The target is a cAMP-binding domain from the Bacteroidota/Chlorobiota group, of the kind found in CRP and in the regulatory subunits of cAMP-dependent protein kinases.

Target sequence: MTQYEYFRLFHNISREDDDLLTAQLQTRSFKKNELIIVPGQTQKELYFVKNGIQMSYFAAEKKPEVIAFTYPPNICAIPESFSFQIPSKCYLSCLTDSELDYISFEDLQKLFDQSRQIERLFRKMTEAVLAGVINRHHELKALTMEERYKAFCQRSAHLLHLVSHKYIASYLGISPTNFSKLFNTVKI

The binder, a 66-residue minibinder, starts as: GESLSDKEFLKIFKKFLKELQKVDSEDEEDDLFFELLRFLHKNNASAKKRRQMLSEFVKAMFKKRQ

Modelled complex:
Amino acid sequence: MTQYEYFRLFHNISREDDDLLTAQLQTRSFKKNELIIVPGQTQKELYFVKNGIQMSYFAAEKKPEVIAFTYPPNICAIPESFSFQIPSKCYLSCLTDSELDYISFEDLQKLFDQSRQIERLFRKMTEAVLAGVINRHHELKALTMEERYKAFCQRSAHLLHLVSHKYIASYLGISPTNFSKLFNTVKI
Amino acid sequence: GESLSDKEFLKIFKKFLKELQKVDSEDEEDDLFFELLRFLHKNNASAKKRRQMLSEFVKAMFKKRQ
Repeated sequence: MTQYEYFRLFHNISREDDDLLTAQLQTRSFKKNELIIVPGQTQKELYFVKNGIQMSYFAAEKKPEVIAFTYPPNICAIPESFSFQIPSKCYLSCLTDSELDYISFEDLQKLFDQSRQIERLFRKMTEAVLAGVINRHHELKALTMEERYKAFCQRSAHLLHLVSHKYIASYLGISPTNFSKLFNTVKI
Repeated sequence: GESLSDKEFLKIFKKFLKELQKVDSEDEEDDLFFELLRFLHKNNASAKKRRQMLSEFVKAMFKKRQ
């Protein structure tokens, strides 16, 4: 799925509007484990994933507490840090070698001023992220481990073969032992 | 406030770099990275110090893998 096709899932933007956005994008490569954001740093660029897998997380006593994974064609951000231009409370790093397109906060605001349709696109994508966060909160509070595992496999089964299972277990709020049991017993 | 001096942070960071050279797998390297991250967190390291030390550790991981 191209980035343009992905955007049109949220809002029916024109090729002309997509060209305005694309013309402002630059590309950066990151190596595996390279840091994008650390706590106390404000995220000044918005990233669009072309290749690789990124992870946001908090420091914890035994292992990282994983917040989210991003992969193509996702947008990669600490949302409140970028949107409000405030220091992040968490880390954002690359789990694999990664290629990200990016635009500064300031240049994105200029695009919003130039095109109401670009701004509407990003509003609708933000609303979808909010819905996803609410759904994830519901899953963590109300679903069993097996139900959370099955829901993850419906969304992101490809990560089972690309991401260390300790990070996926953390993301699902499941112990490494129980994750291993689910992985070996539950058919997807 | 940071609970260690810059010299104390550097001394322990050098130990992490030394341990990195002893491990044999990417999983062990990742475990050391998160141990360093926890150390910096527990000692209230500044954002600048976290960026500097974690980035230097990642560079060492990359260099080792070549």

The site on the target takes in loop residues between Lys31 and Gln41, another loop from Ala59 to Pro64, the strand residues Tyr57 and Tyr91, and the helical residues Lys166 and Tyr167. The binder meets it with its second and third helices. Every structure and binding effect here is computed, and none is measured. Each round tests one or more swaps on the incumbent, the best design so far.

Q: Phe34, on the binder's second helix, rests against the target's Tyr57, Pro64 and Tyr167. What's the predicted effect of F34L on binding?

A: Negative. Leucine keeps Pro64 and Tyr167 but loses Tyr57, and the binder's Arg51 drops its hydrogen bond to the backbone of target Leu35. A broad, nonpolar ring probably fills this aromatic patch better. Phe34 stays.

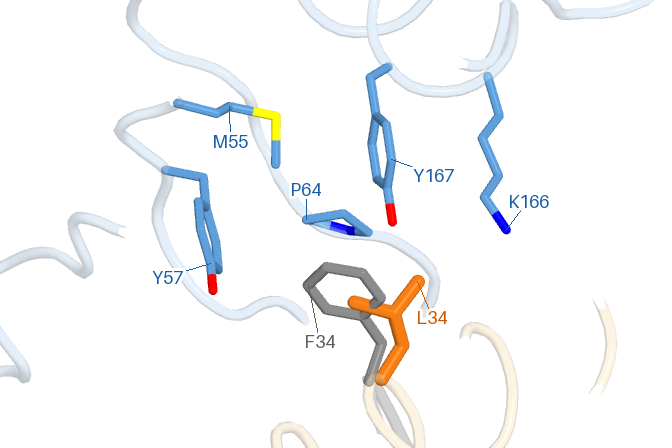
F34L beside target Tyr57, Pro64 and Tyr167, with the old side chain in gray, the new one in orange and the target's residues in blue. The close-ups each come from a single predicted structure, whose polar contacts are dashed; some don't hold up in repeat predictions, and the text doesn't count them.

Q: Arg65, on the binder's third helix, lies close to the like charge of target Lys32. After R65E, how well is the binder expected to bind?

A: Probably about as well as before. The glutamate finds no lasting partner, so reversing the charge seems to gain little. The incumbent stands.

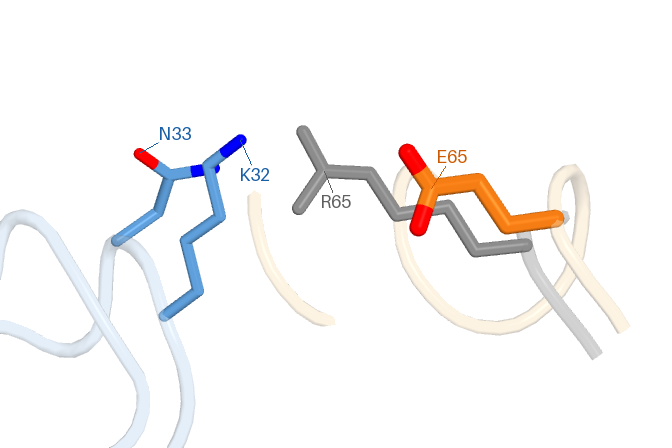
R65E with target Lys32 and Asn33.

Q: The binder's Arg51, in helix three, hydrogen-bonds to target Gln41 and to the backbone of Leu35 and Ile36. Can you tell me how predicted binding shifts, if at all, with R51M?

A: It shifts upward. Methionine gives up those bonds and lies against target Leu35 and Val38. Covering these nonpolar side chains is likely worth more than the bonds, which arginine makes only at the cost of shedding water. R51M joins the incumbent.

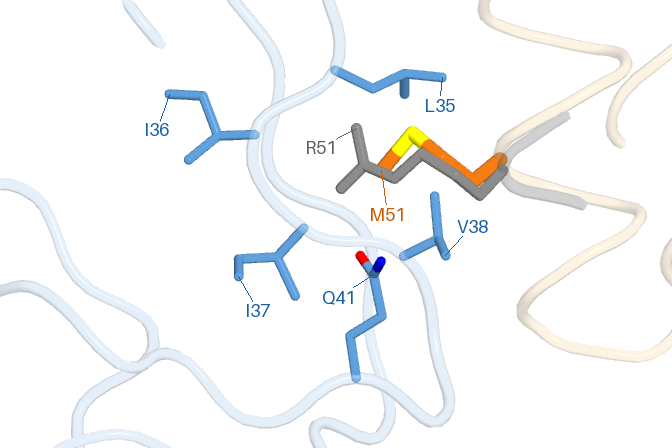
R51M among target Leu35, Ile36, Val38 and Gln41.

Q: In this incumbent, Arg65 still neighbours target Lys32 and also hydrogen-bonds to Asn33. What's the modelled effect of R65H?

A: Neutral. Histidine makes no persistent contact with the target, suggesting that arginine's bond and its repulsion are either minor or cancel out. Arg65 remains.

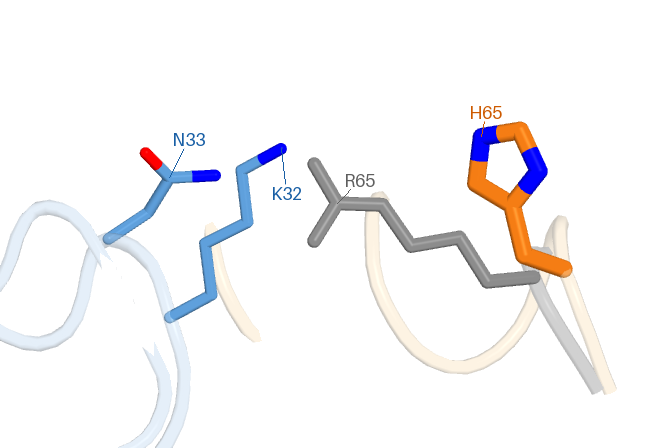
R65H near target Lys32 and Asn33.

Q: On the binder's second helix, Glu26 forms a salt bridge with target Lys32, and Asp31 forms one with Lys166. After E26Y/D31P, how well is the binder predicted to bind?

A: Probably far less well, and the variant cannot be placed on the target with any certainty. Both acidic groups are gone, and proline, lacking a backbone amide hydrogen, may disrupt the helix. The blame cannot be divided between the swaps, and neither is kept.

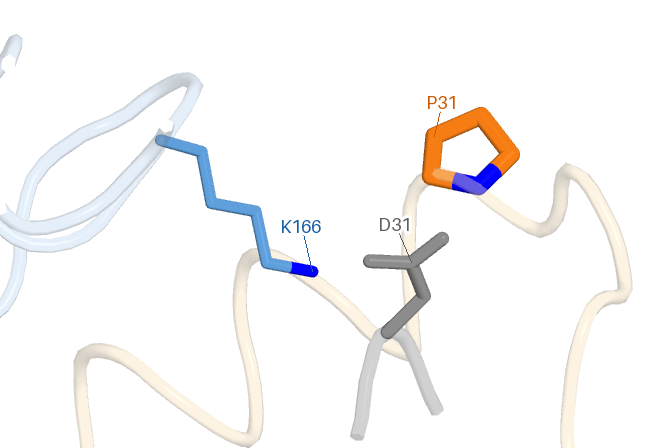
D31P near target Lys166, with the variant laid onto the earlier design's pose.

Q: The binder's Met51 touches target Leu35 and Val38. How does computed binding shift, if at all, with M51V?

A: It shifts sharply downward. Valine holds on to Val38 but no longer reaches Leu35. Being nonpolar is apparently not enough here without length, and valine's branched shape is also less suited to a helix. Met51 stays.

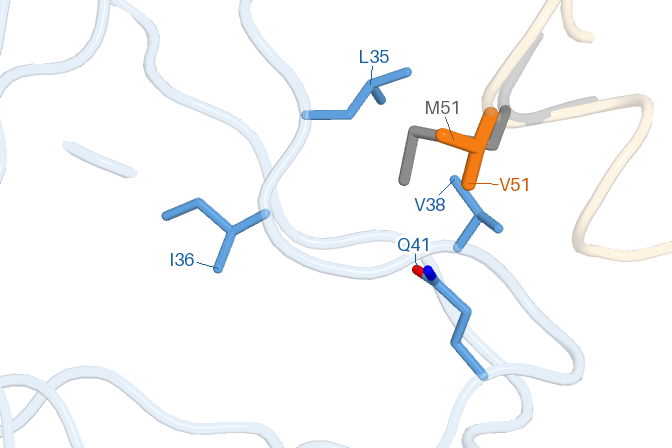
M51V beside target Leu35 and Val38.

Q: Phe62, late in the binder's third helix, leans on target Lys31. What's the predicted effect of F62N?

A: Strongly positive. Asparagine hydrogen-bonds to the backbone of target Lys32. On the second helix, Asp27 and Asp30 take over from Asp31 in pairing with target Lys166, and Asp30 gains a hydrogen bond to Tyr167. A small amide probably suits this polar loop better than a bulky ring, and may let the whole binder settle differently. F62N is carried forward.

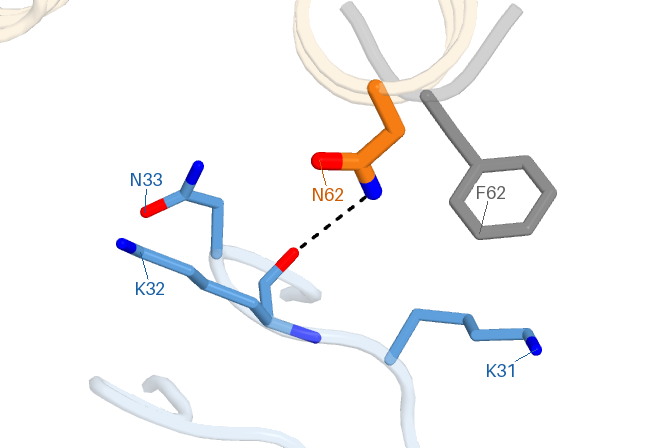
F62N alongside target Lys31, Lys32 and Asn33.

Q: The binder's Arg65 remains near the positive charge of target Lys32. After R65L, how well should the binder bind, by prediction?

A: Probably about as well as before. Leucine only grazes Lys32, while the binder's Asn62 picks up a hydrogen bond to target Asn33. With acidic, aromatic and aliphatic replacements all making little difference, position 65 looks peripheral. The incumbent is unchanged.

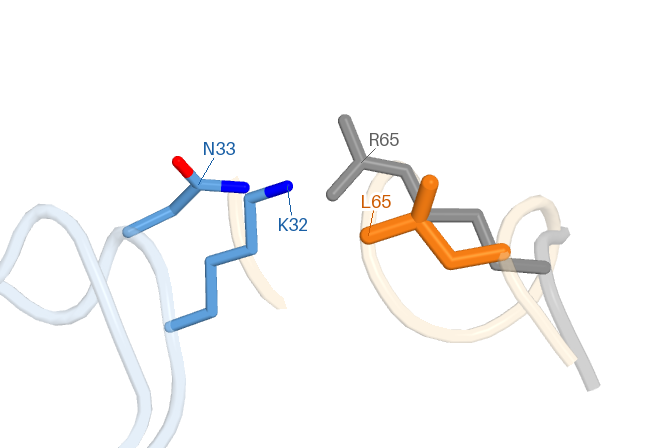
R65L next to target Lys32 and Asn33.

Q: The binder's Glu26 pairs with target Lys32 in a salt bridge. Could you tell me whether modelled binding shifts with E26R?

A: It shifts downward. Arginine has no stable hold on the target, and the binder's Arg38 loses its side-on contact with target Lys62. The likely cause is trading an attraction to Lys32 for a charge that the lysine repels. Glu26 is retained.

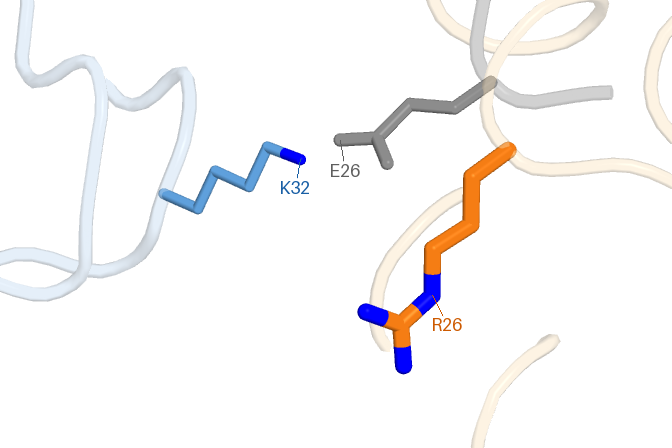
E26R with target Lys32.

Q: The binder's Asp24 sits in a loop with no regular target contact, while Asp30, in helix two, lies against Lys166, salt-bridges to it and hydrogen-bonds to Tyr167. What's the computed effect of D24K/D30E?

A: Neutral. Lys24 also stays clear of the target, and Glu30 preserves the salt bridge and the hydrogen bond. The carboxylate seems to matter more than the length of its stalk. Neither swap is adopted.

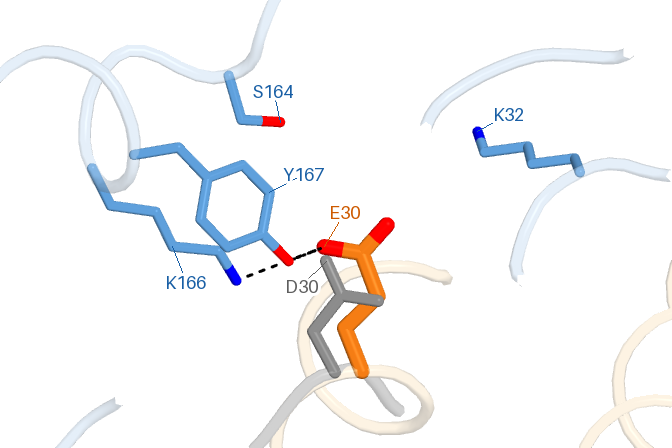
D30E facing target Lys166 and Tyr167.

Q: The binder's Phe34 still sits among target Tyr57, Pro64 and Tyr167. After F34K, how well is the binder expected to bind?

A: Probably less well than before. Lysine keeps Pro64, loses the tyrosines and comes up against the like charge of target Lys166. The binder also loses the links from Asp27 to Lys166, Asp30 to Tyr167 and Leu37 to Ala59. Removing the ring and upsetting the nearby charge pairing may both contribute. Phe34 stays.

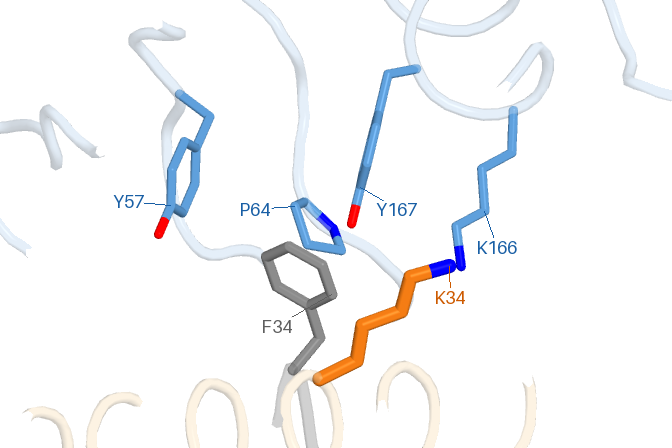
F34K amid target Tyr57, Pro64, Lys166 and Tyr167.

Q: On the binder's second helix, Leu37 nestles against target Tyr57, Ala59 and Tyr91, while Leu40 has no consistent contact with the target. How does predicted binding shift, if at all, with L37M/L40M?

A: It shifts upward. Met37 touches the same residues, Met40 stays off the target, and the binder's His41 gains contact with target Ala60. Flexible methionine may fit the tyrosines more snugly, but the contacts hardly explain the gain, and neither swap can be credited alone. Both enter the incumbent.

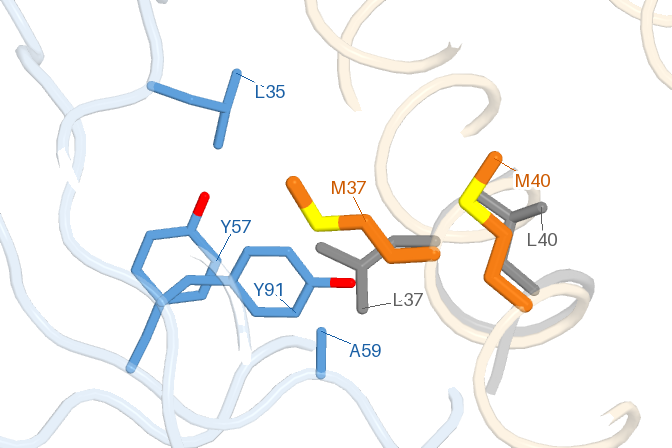
L37M/L40M with target Tyr57, Ala59 and Tyr91.

Q: Asp27, in the binder's second helix, makes a salt bridge with target Lys166. What's the modelled effect of D27F?

A: Strongly negative. The ring merely brushes Lys166, and farther along the helix Met37 parts from target Ala59 and His41 from Ala60. The lost charge pair, perhaps with the added bulk, seems to loosen the helix's seating. Asp27 remains.

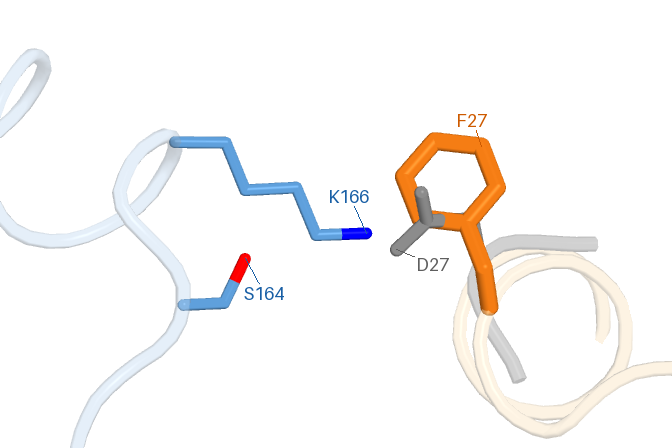
D27F near target Ser164 and Lys166.

Q: The binder's Val58, in helix three, rests on target Asn33. After V58I, how well does the binder bind in the prediction?

A: Probably less well than before. Isoleucine adds contacts with target Glu34 and Leu35, but on the neighbouring helix Met37 loses target Ala59 and Arg38 loses Lys62. The extra methyl group may act as a wedge, gaining contact locally while nudging the binder away elsewhere. Val58 is kept.

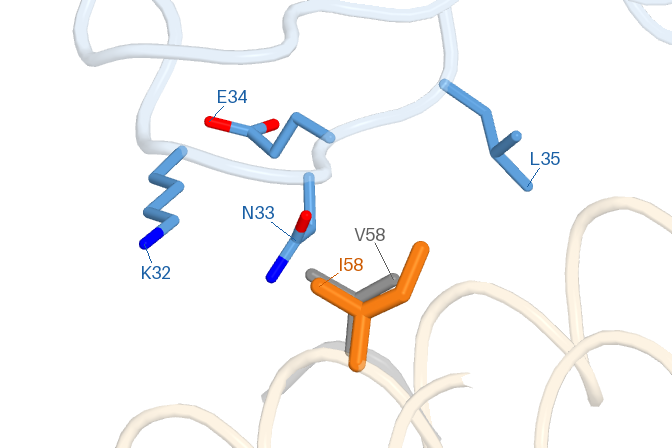
V58I against target Asn33, Glu34 and Leu35.

Q: Arg38, on the binder's second helix, stretches along target Ala60, Glu61 and Lys62, hydrogen-bonding to the backbone of the latter two. Can you tell me whether computed binding shifts with R38A?

A: It doesn't shift appreciably. Alanine loses the bonds but still touches Glu61 and Lys62, and the binder's Glu35 now meets Lys62 too. Bonds to a loop may add little when water can replace them. The incumbent keeps Arg38.

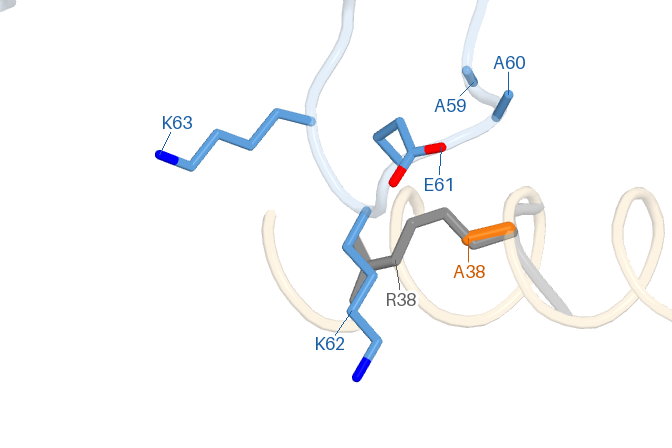
R38A by the target loop from Ala59 to Lys63.

Q: The ring of the binder's Phe34 contacts target Tyr57, Pro64 and Tyr167. What's the predicted effect of F34H?

A: Negative. Histidine keeps these neighbours and adds a hydrogen bond to Tyr167, and the binder's Asp31 regains its bridge to Lys166. Yet Met37, Arg38 and His41 each lose a contact with the target loop spanning Ala59 to Lys62. Taken with leucine and lysine, this suggests that the patch prefers a ring both large and nonpolar. Phe34 stays.

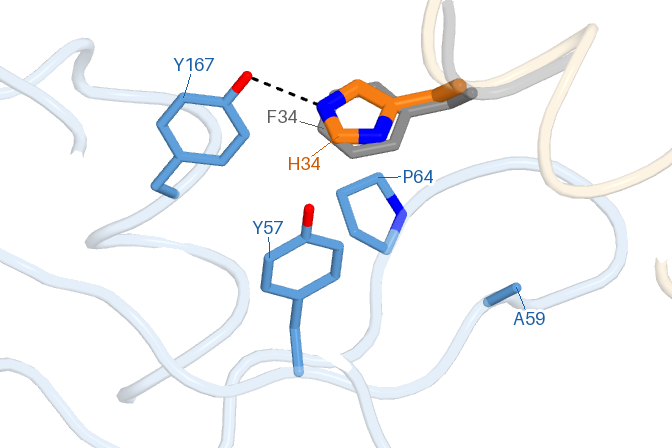
F34H among target Tyr57, Pro64 and Tyr167.

The best design overall carries L37M/L40M/R51M/F62N. It is predicted to bind far better than the start, and its modelled interface is a confident one.

Final sequence: GESLSDKEFLKIFKKFLKELQKVDSEDEEDDLFFELMRFMHKNNASAKKRMQMLSEFVKAMNKKRQ

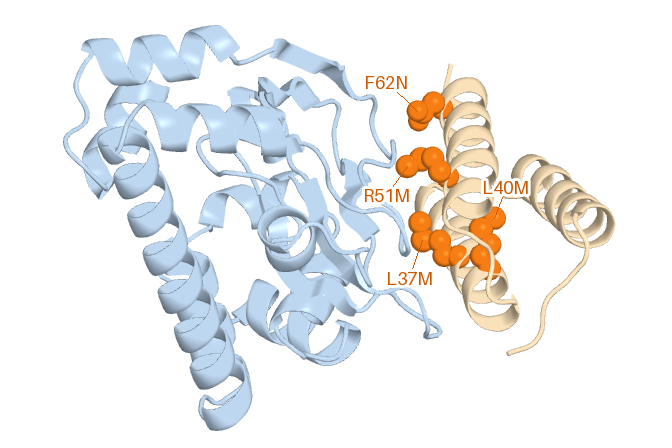
The whole final complex, with the target in pale blue, the binder in pale orange and the side chains that differ from the start as orange spheres.

Against this target, the predictions favor a nonpolar centre. That means phenylalanine at binder position 34 for target Tyr57, Pro64 and Tyr167, and a long, unbranched methionine at 51 for Leu35 and Val38. Methionine at 37, against Tyr57, Ala59 and Tyr91, is favored in company with Met40. The binder's Leu54 and Arg50 also meet Tyr91, though neither is tested.

Around that centre, the predictions favor polar partners: an acid at binder position 26 for target Lys32, acids at 27 and 30 for Lys166, and a small amide at 62 for the Lys32 backbone. Positions 24, 38 and 65 tolerate the swaps tried, as does 30 when it stays acidic.

They disfavor a smaller or more polar residue at binder position 34, a short branched one at 51, extra bulk at 58, phenylalanine at 27 or 62, and a positive charge at 26 or 34, beside the target's lysines. Proline within the second helix is suspect as well, although it is tried only with another swap.